How can a small helical protein hold on to a surface of strands and loops where hydrophobic side chains lie among polar and charged ones? It has to cover the greasy parts without stranding polar groups away from water. The target here is a DUF2187 family protein from Bacillaceae, possibly a single domain of it. Every structure and outcome below reflects a computed view of the interface, and none is a laboratory measurement.

Target sequence: MQIAKIGQTIKTSLGIKGIVDKVTENAVIIDILANPTDKEFGNDRTVVNHKNYTIIKSKPQFRSVINQRK

Starting binder, a 93-residue minibinder: SEKEPKELLKEVKKEAKGAPPSTGELVMIAIATLSKKQIIEFLSRVLDAYKKGDFKKALKAVKNFFPGLDDKDKKTILKVIIKAIKKMLKKNQ

Co-folded model of the target and the binder:
Amino acid sequence: MQIAKIGQTIKTSLGIKGIVDKVTENAVIIDILANPTDKEFGNDRTVVNHKNYTIIKSKPQFRSVINQRK
Amino acid sequence: SEKEPKELLKEVKKEAKGAPPSTGELVMIAIATLSKKQIIEFLSRVLDAYKKGDFKKALKAVKNFFPGLDDKDKKTILKVIIKAIKKMLKKNQ
Repeated sequence: MQIAKIGQTIKTSLGIKGIVDKVTENAVIIDILANPTDKEFGNDRTVVNHKNYTIIKSKPQFRSVINQRK
Repeated sequence: SEKEPKELLKEVKKEAKGAPPSTGELVMIAIATLSKKQIIEFLSRVLDAYKKGDFKKALKAVKNFFPGLDDKDKKTILKVIIKAIKKMLKKNQ
């Protein structure tokens, strides 16, 4: 089981992409970068079990820096 | 009113503190992903479902707010919230 670190980018099984903000024993909290679903997430955040994502960028990044470039 | 959901939030936090460490952490990080408005809406939906005896609807609320969690963790969160509801309602008798 691969566990993401703070700052890494993940993609959830639902296709949501985000930057890891907190890591716990069973799950991560992410700041959402892209949400292809019709679900709305308050504060652009959600919780994802370690089994329900893959790491897509290992280099740490922060959500605000990425969004502000656009 | 928002009085009952806000009281329930306090009781959920108390229940999470008394739970096994991994369970308490799960509950607290899940709630931390919600805005204040979403916390009130989420807890209101679970409380309403509990009062009607509709636990399928209560679990559906957890699924809707935490779609990135598996069923085991969703049920764990629901169990903590239900314990908190029972305690809150008993205090209010």

The starting binder has no reliably predicted placement on the target. Each variant makes one replacement in the binder and is compared with the template, meaning the best design so far.

Q: After G68L, does the binder bind the target more or less avidly?

A: Far more avidly, the prediction suggests. With glycine in this loop, there is no settled interface. Leucine nestles against target T12, L14 and V48, while its backbone hydrogen-bonds to the backbone of target N49 and to N52. Its side chain probably anchors the loop in a hydrophobic patch, lining up those bonds. This variant becomes the template.

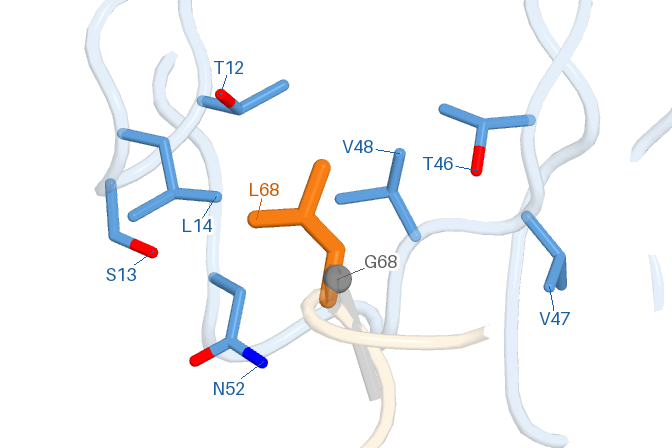
G68L beside target T12, L14, V48 and N52, with the old side chain in gray, the new one in orange and target residues in blue. These views use one predicted model apiece and draw its polar contacts as dashes; the text goes by what most predictions agree on, which may be fewer bonds.

Q: What consequence does I29A have for binding?

A: Predicted binding becomes stronger. The isoleucine, in binder helix 2, touches target K22, T24, I29 and V47; alanine touches only target I29. Binder Q38 and P67 lose contacts, but binder E25 gains a hydrogen bond to the backbone of target E25, and binder F66 meets target V47. The smaller side chain may let the helix seat better. The template now carries G68L/I29A.

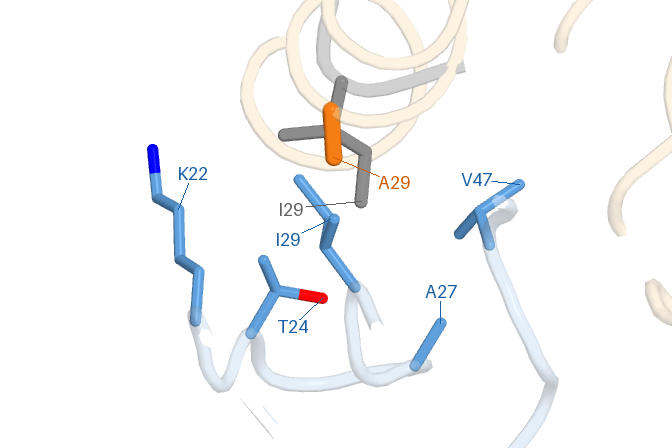
I29A with target K22, T24, A27, I29 and V47.

Q: Would swapping the template for the E25Q variant improve our hit?

A: No, it is a predicted setback. Binder E25, in helix 2, rests on target T24 and hydrogen-bonds to the backbone of target E25, despite that residue's like charge. Glutamine removes the repulsion but loses the bond and only grazes both residues. The bond seems worth more than the repulsion costs.

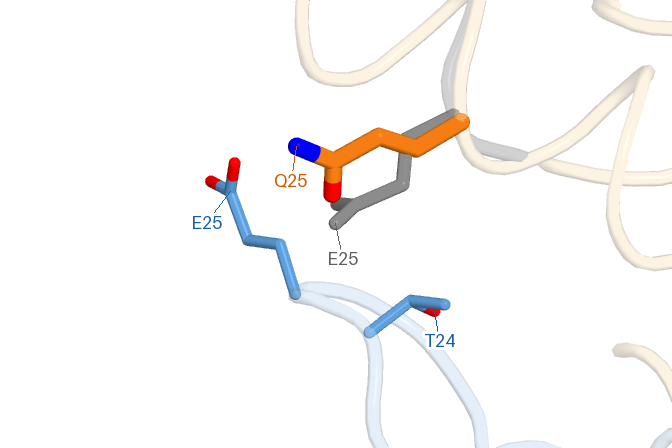
E25Q with target T24 and E25.

Q: Put plainly, does F66N help or harm binding?

A: It harms predicted binding badly. Binder F66, a loop residue, lies against target V47, and with asparagine the binder has no dependable placement. A small polar amide is probably a poor substitute for a ring that covers valine and may also support the binder's own fold.

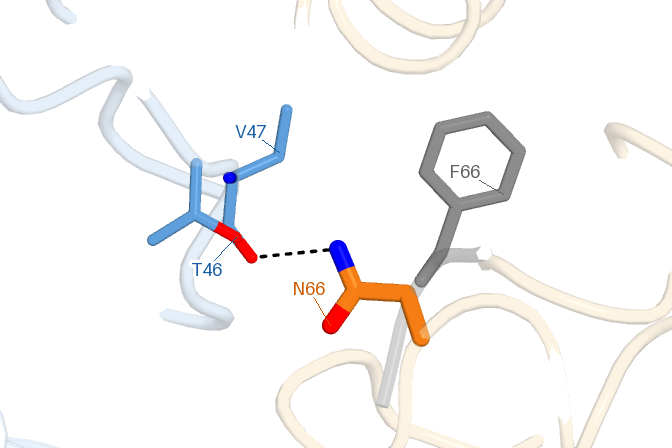
F66N with target T46 and V47.

Q: With A29M, is binding more or less avid?

A: Much less avid, as modelled. Methionine reaches beyond target I29 to T24 and A27, and the contacts of binder Q38 and P67 return, but binder E25 loses its hydrogen bond. That echoes the isoleucine pattern, suggesting that bulk here pushes helix 2 out of its preferred position.

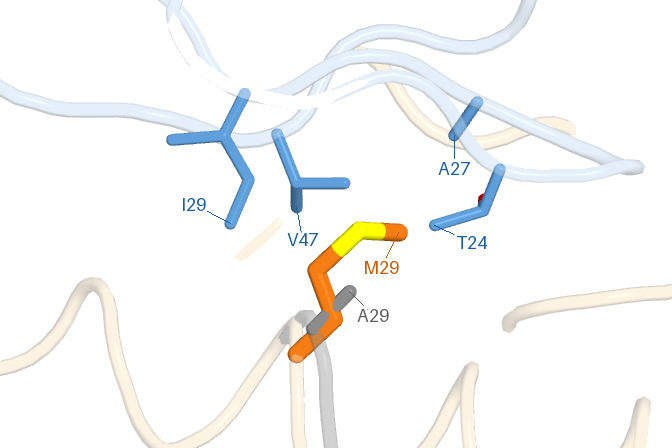
A29M with target T24, A27, I29 and V47.

Q: What does E25L do to binding?

A: Binding is expected to become much weaker. Leucine cannot form the glutamate's hydrogen bond and keeps no lasting contact, even with target T24. Binder Q38 gains a hydrogen bond to the backbone of target G42, which apparently cannot compensate.

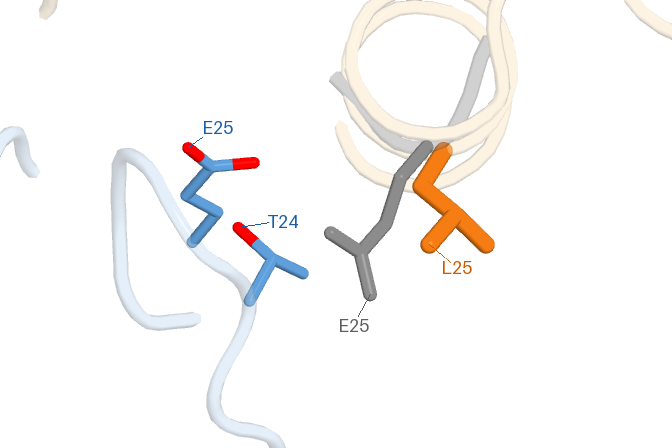
E25L with target T24 and E25.

Q: Would the A32I variant be an improvement on the template?

A: No, the prediction is a lateral change. Binder A32, in helix 2, only brushes target I29 and R45. Isoleucine packs against target I29, and binder Q38 bonds to target G42, but binder F66 leaves target V47. Gains and losses may cancel, and the template stays.

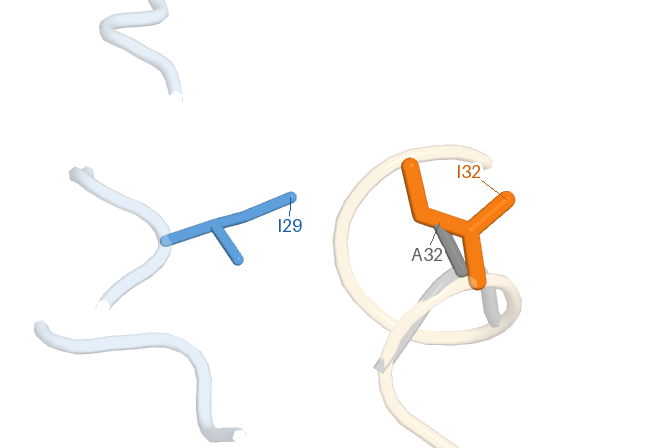
A32I with target I29.

Q: Does E25A help or harm?

A: It harms computed binding greatly. Alanine gives up both the packing on target T24 and the bond to the backbone of target E25. All three replacements here remove the like charge and all fare worse, so the carboxylate's hydrogen bond is probably what matters. Polar glutamine costs least.

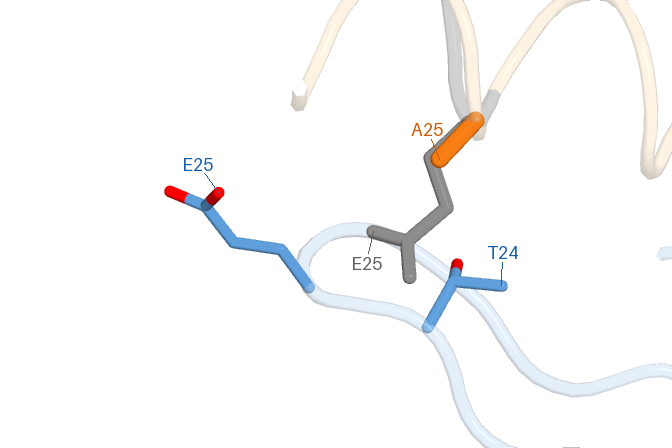
E25A with target T24 and E25.

Q: After P67Y, does the binder hold on more or less avidly?

A: Less avidly, by the prediction. Tyrosine touches target K39 and F41, just as the loop proline does. Binder F66 loses target V47, but that also happens harmlessly with A32I, so the contacts leave the result unexplained. Proline's rigidity may help shape the loop.

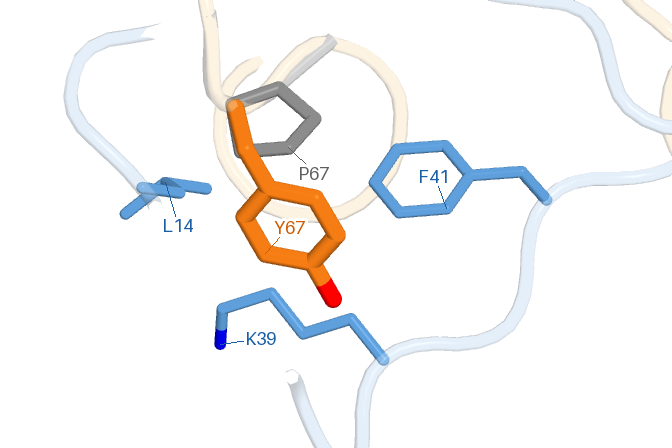
P67Y with target L14, K39 and F41.

Q: What effect does L69K have on binding?

A: Predicted binding becomes far weaker. Binder L69, in the same loop, packs against target V47; with lysine, no trustworthy arrangement emerges. Putting a charge against valine probably costs water contacts without offering a partner in return.

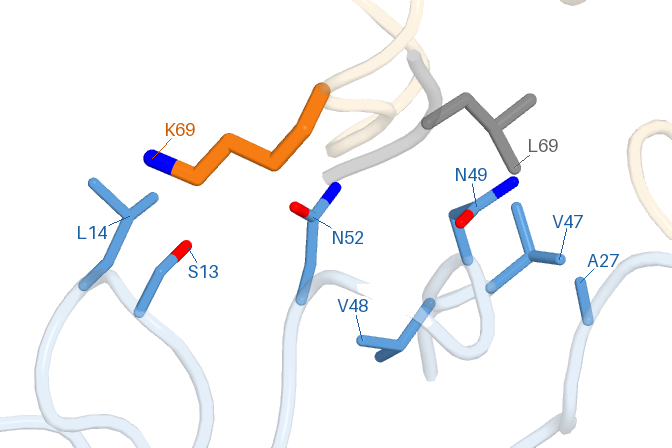
L69K laid onto the earlier design's pose, with target residues including L14, V47, V48 and N49.

Q: Would adopting the V46I variant improve our hit?

A: No, it is a sideways move in the prediction. Neither side chain at this position in binder helix 3 keeps contact with the target. Binder P67 picks up target L14, to no evident benefit.

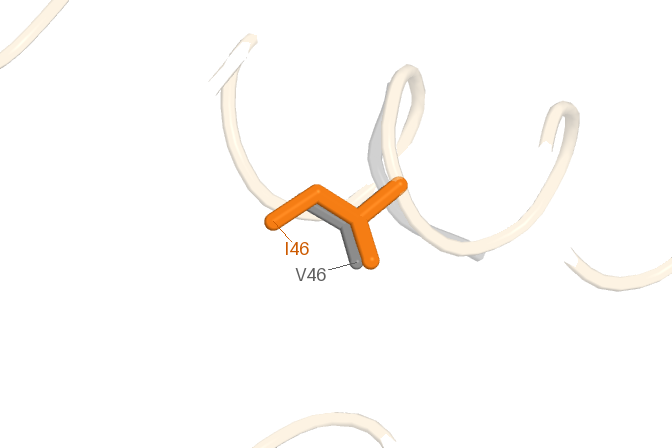
V46I, with no target residue close enough to be drawn.

Q: Is L68P a help or a harm?

A: A large harm, as computed. The binder no longer finds a convincing placement. Proline lacks leucine's reach toward target T12, L14 and V48, has no backbone NH to donate, and restricts the loop's shape. It could therefore spoil both the packing and the backbone bonds to target N49 and N52.

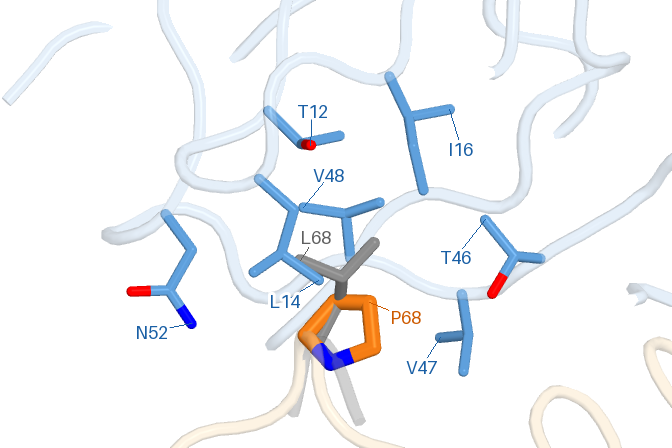
L68P with target residues including T12, L14, V48 and N52.

Q: Does A30E make binding more or less avid?

A: Far less avid, the model indicates. Binder A30, in helix 2, just grazes target V47, yet glutamate leaves the complex without a settled arrangement. A light contact can conceal a tight space, and a larger, charged group probably does not fit beside this valine.

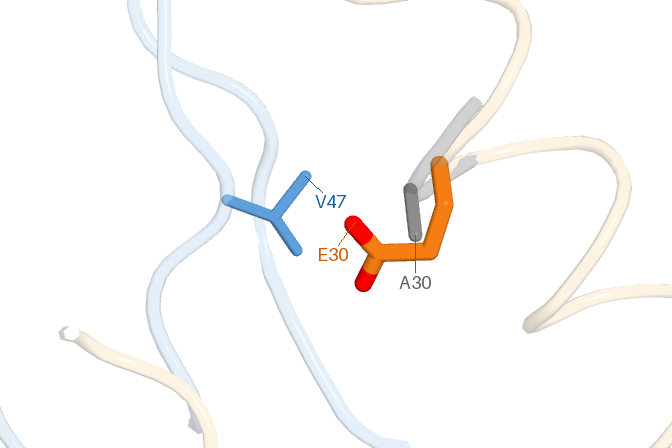
A30E with target V47.

Q: What consequence does A32S have?

A: Essentially none; predicted binding is unchanged. Serine skims target I29 and R45 as alanine does, and binder F66 loses target V47 at no apparent cost. Accepting both serine and isoleucine, this position seems to lie at a forgiving edge.

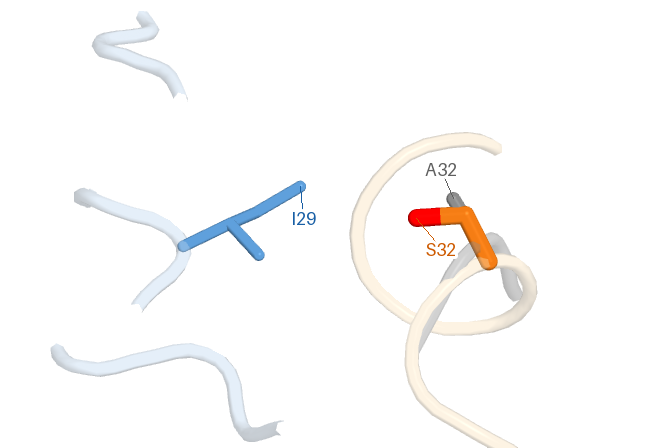
A32S with target I29.

Q: Would exchanging the template for the D70T variant improve our hit?

A: Yes, it is a predicted improvement. The loop aspartate packs on and hydrogen-bonds to target N49; threonine keeps only the packing. Binder P67 gains target L14, while binder F66 loses target V47 and binder D73 loses a hydrogen bond to target N26. These contacts do not readily explain the gain, though a neutral side chain may be easier to bury. The template now carries G68L/I29A/D70T.

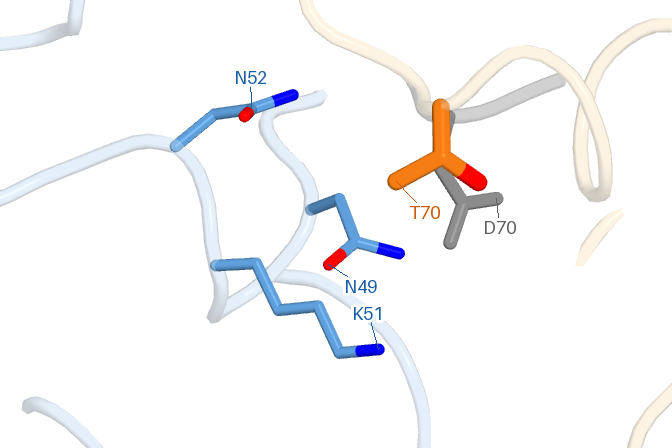
D70T with target N49, K51 and N52.

Q: Plainly, does L69R help or harm?

A: It harms modelled binding severely. Leucine here packs against target V47 and N49, and arginine, like lysine, leaves no reliable placement. Both results suggest that a long, positively charged side chain cannot stand in for this hydrophobic contact.

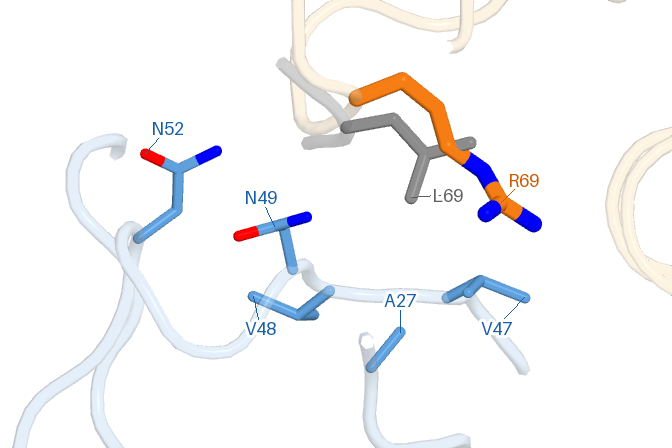
L69R with target A27, V47, V48, N49 and N52.

Q: After S22A, does the binder bind more or less avidly?

A: Apparently neither; predicted binding looks unchanged. Serine and alanine, in binder helix 2, both make only glancing contact with target E25 and N26, so the hydroxyl seems dispensable.

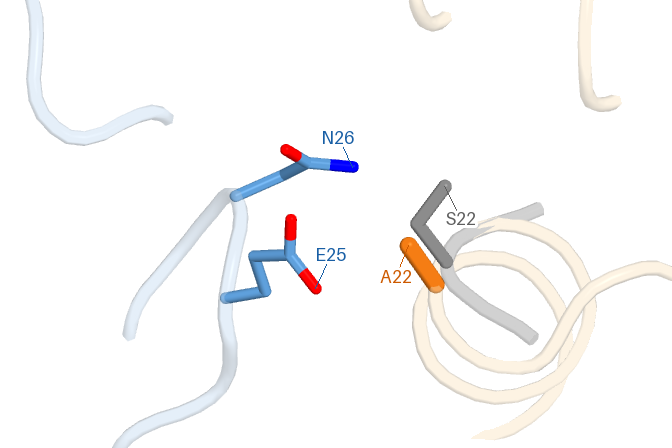
S22A with target E25 and N26.

Q: What does S35T mean for binding?

A: Computed binding stays about the same. The loop serine grazes target N43, whereas threonine rests on target G42. The added methyl group seems merely to shift a peripheral contact, and the template is kept.

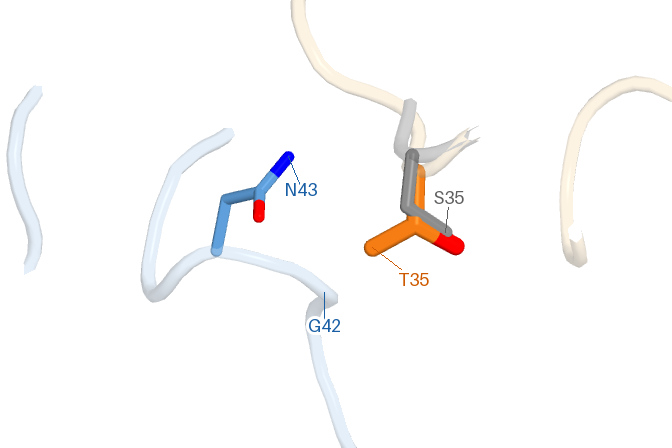
S35T with target G42 and N43.

The best design overall is G68L/I29A/D70T. It has a confidently modelled interface and is predicted to bind far better than the starting binder.

Final sequence: SEKEPKELLKEVKKEAKGAPPSTGELVMAAIATLSKKQIIEFLSRVLDAYKKGDFKKALKAVKNFFPLLTDKDKKTILKVIIKAIKKMLKKNQ

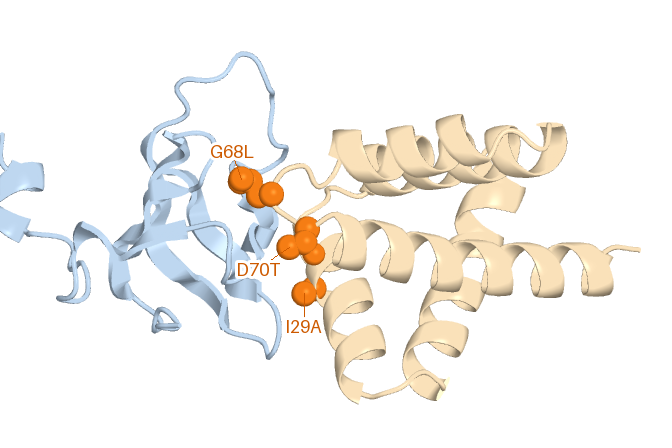
The final complex, with the target in pale blue, the binder in pale orange and the side chains that differ from the start as orange spheres.

For this target, the predictions favor a binder loop that combines hydrophobic packing with backbone hydrogen bonds. Binder L68 is central, covering target T12, L14 and V48 while its backbone bonds to N49 and N52. Beside it, binder L69 covers target V47 and N49, and binder P67 meets target L14, K39 and F41. Threonine is preferred to aspartate at binder position 70, and phenylalanine to asparagine at 66, although the ring's contact with the target comes and goes.

On binder helix 2, they favor small side chains at 29 and 30, and a glutamate at 25 that reaches the target's backbone. Binder T33 packs on target I29, R45, T46 and V47, and beyond this helix binder N64 and D73 hydrogen-bond to target K39 and N49 respectively, but none of these three is tested. Binder positions 22, 32, 35 and 46 tolerate the replacements tried.

The predictions argue against charged side chains facing target V47, bulk at binder position 29, glycine or proline at 68, tyrosine at 67, and removing binder E25 simply because a like charge is near.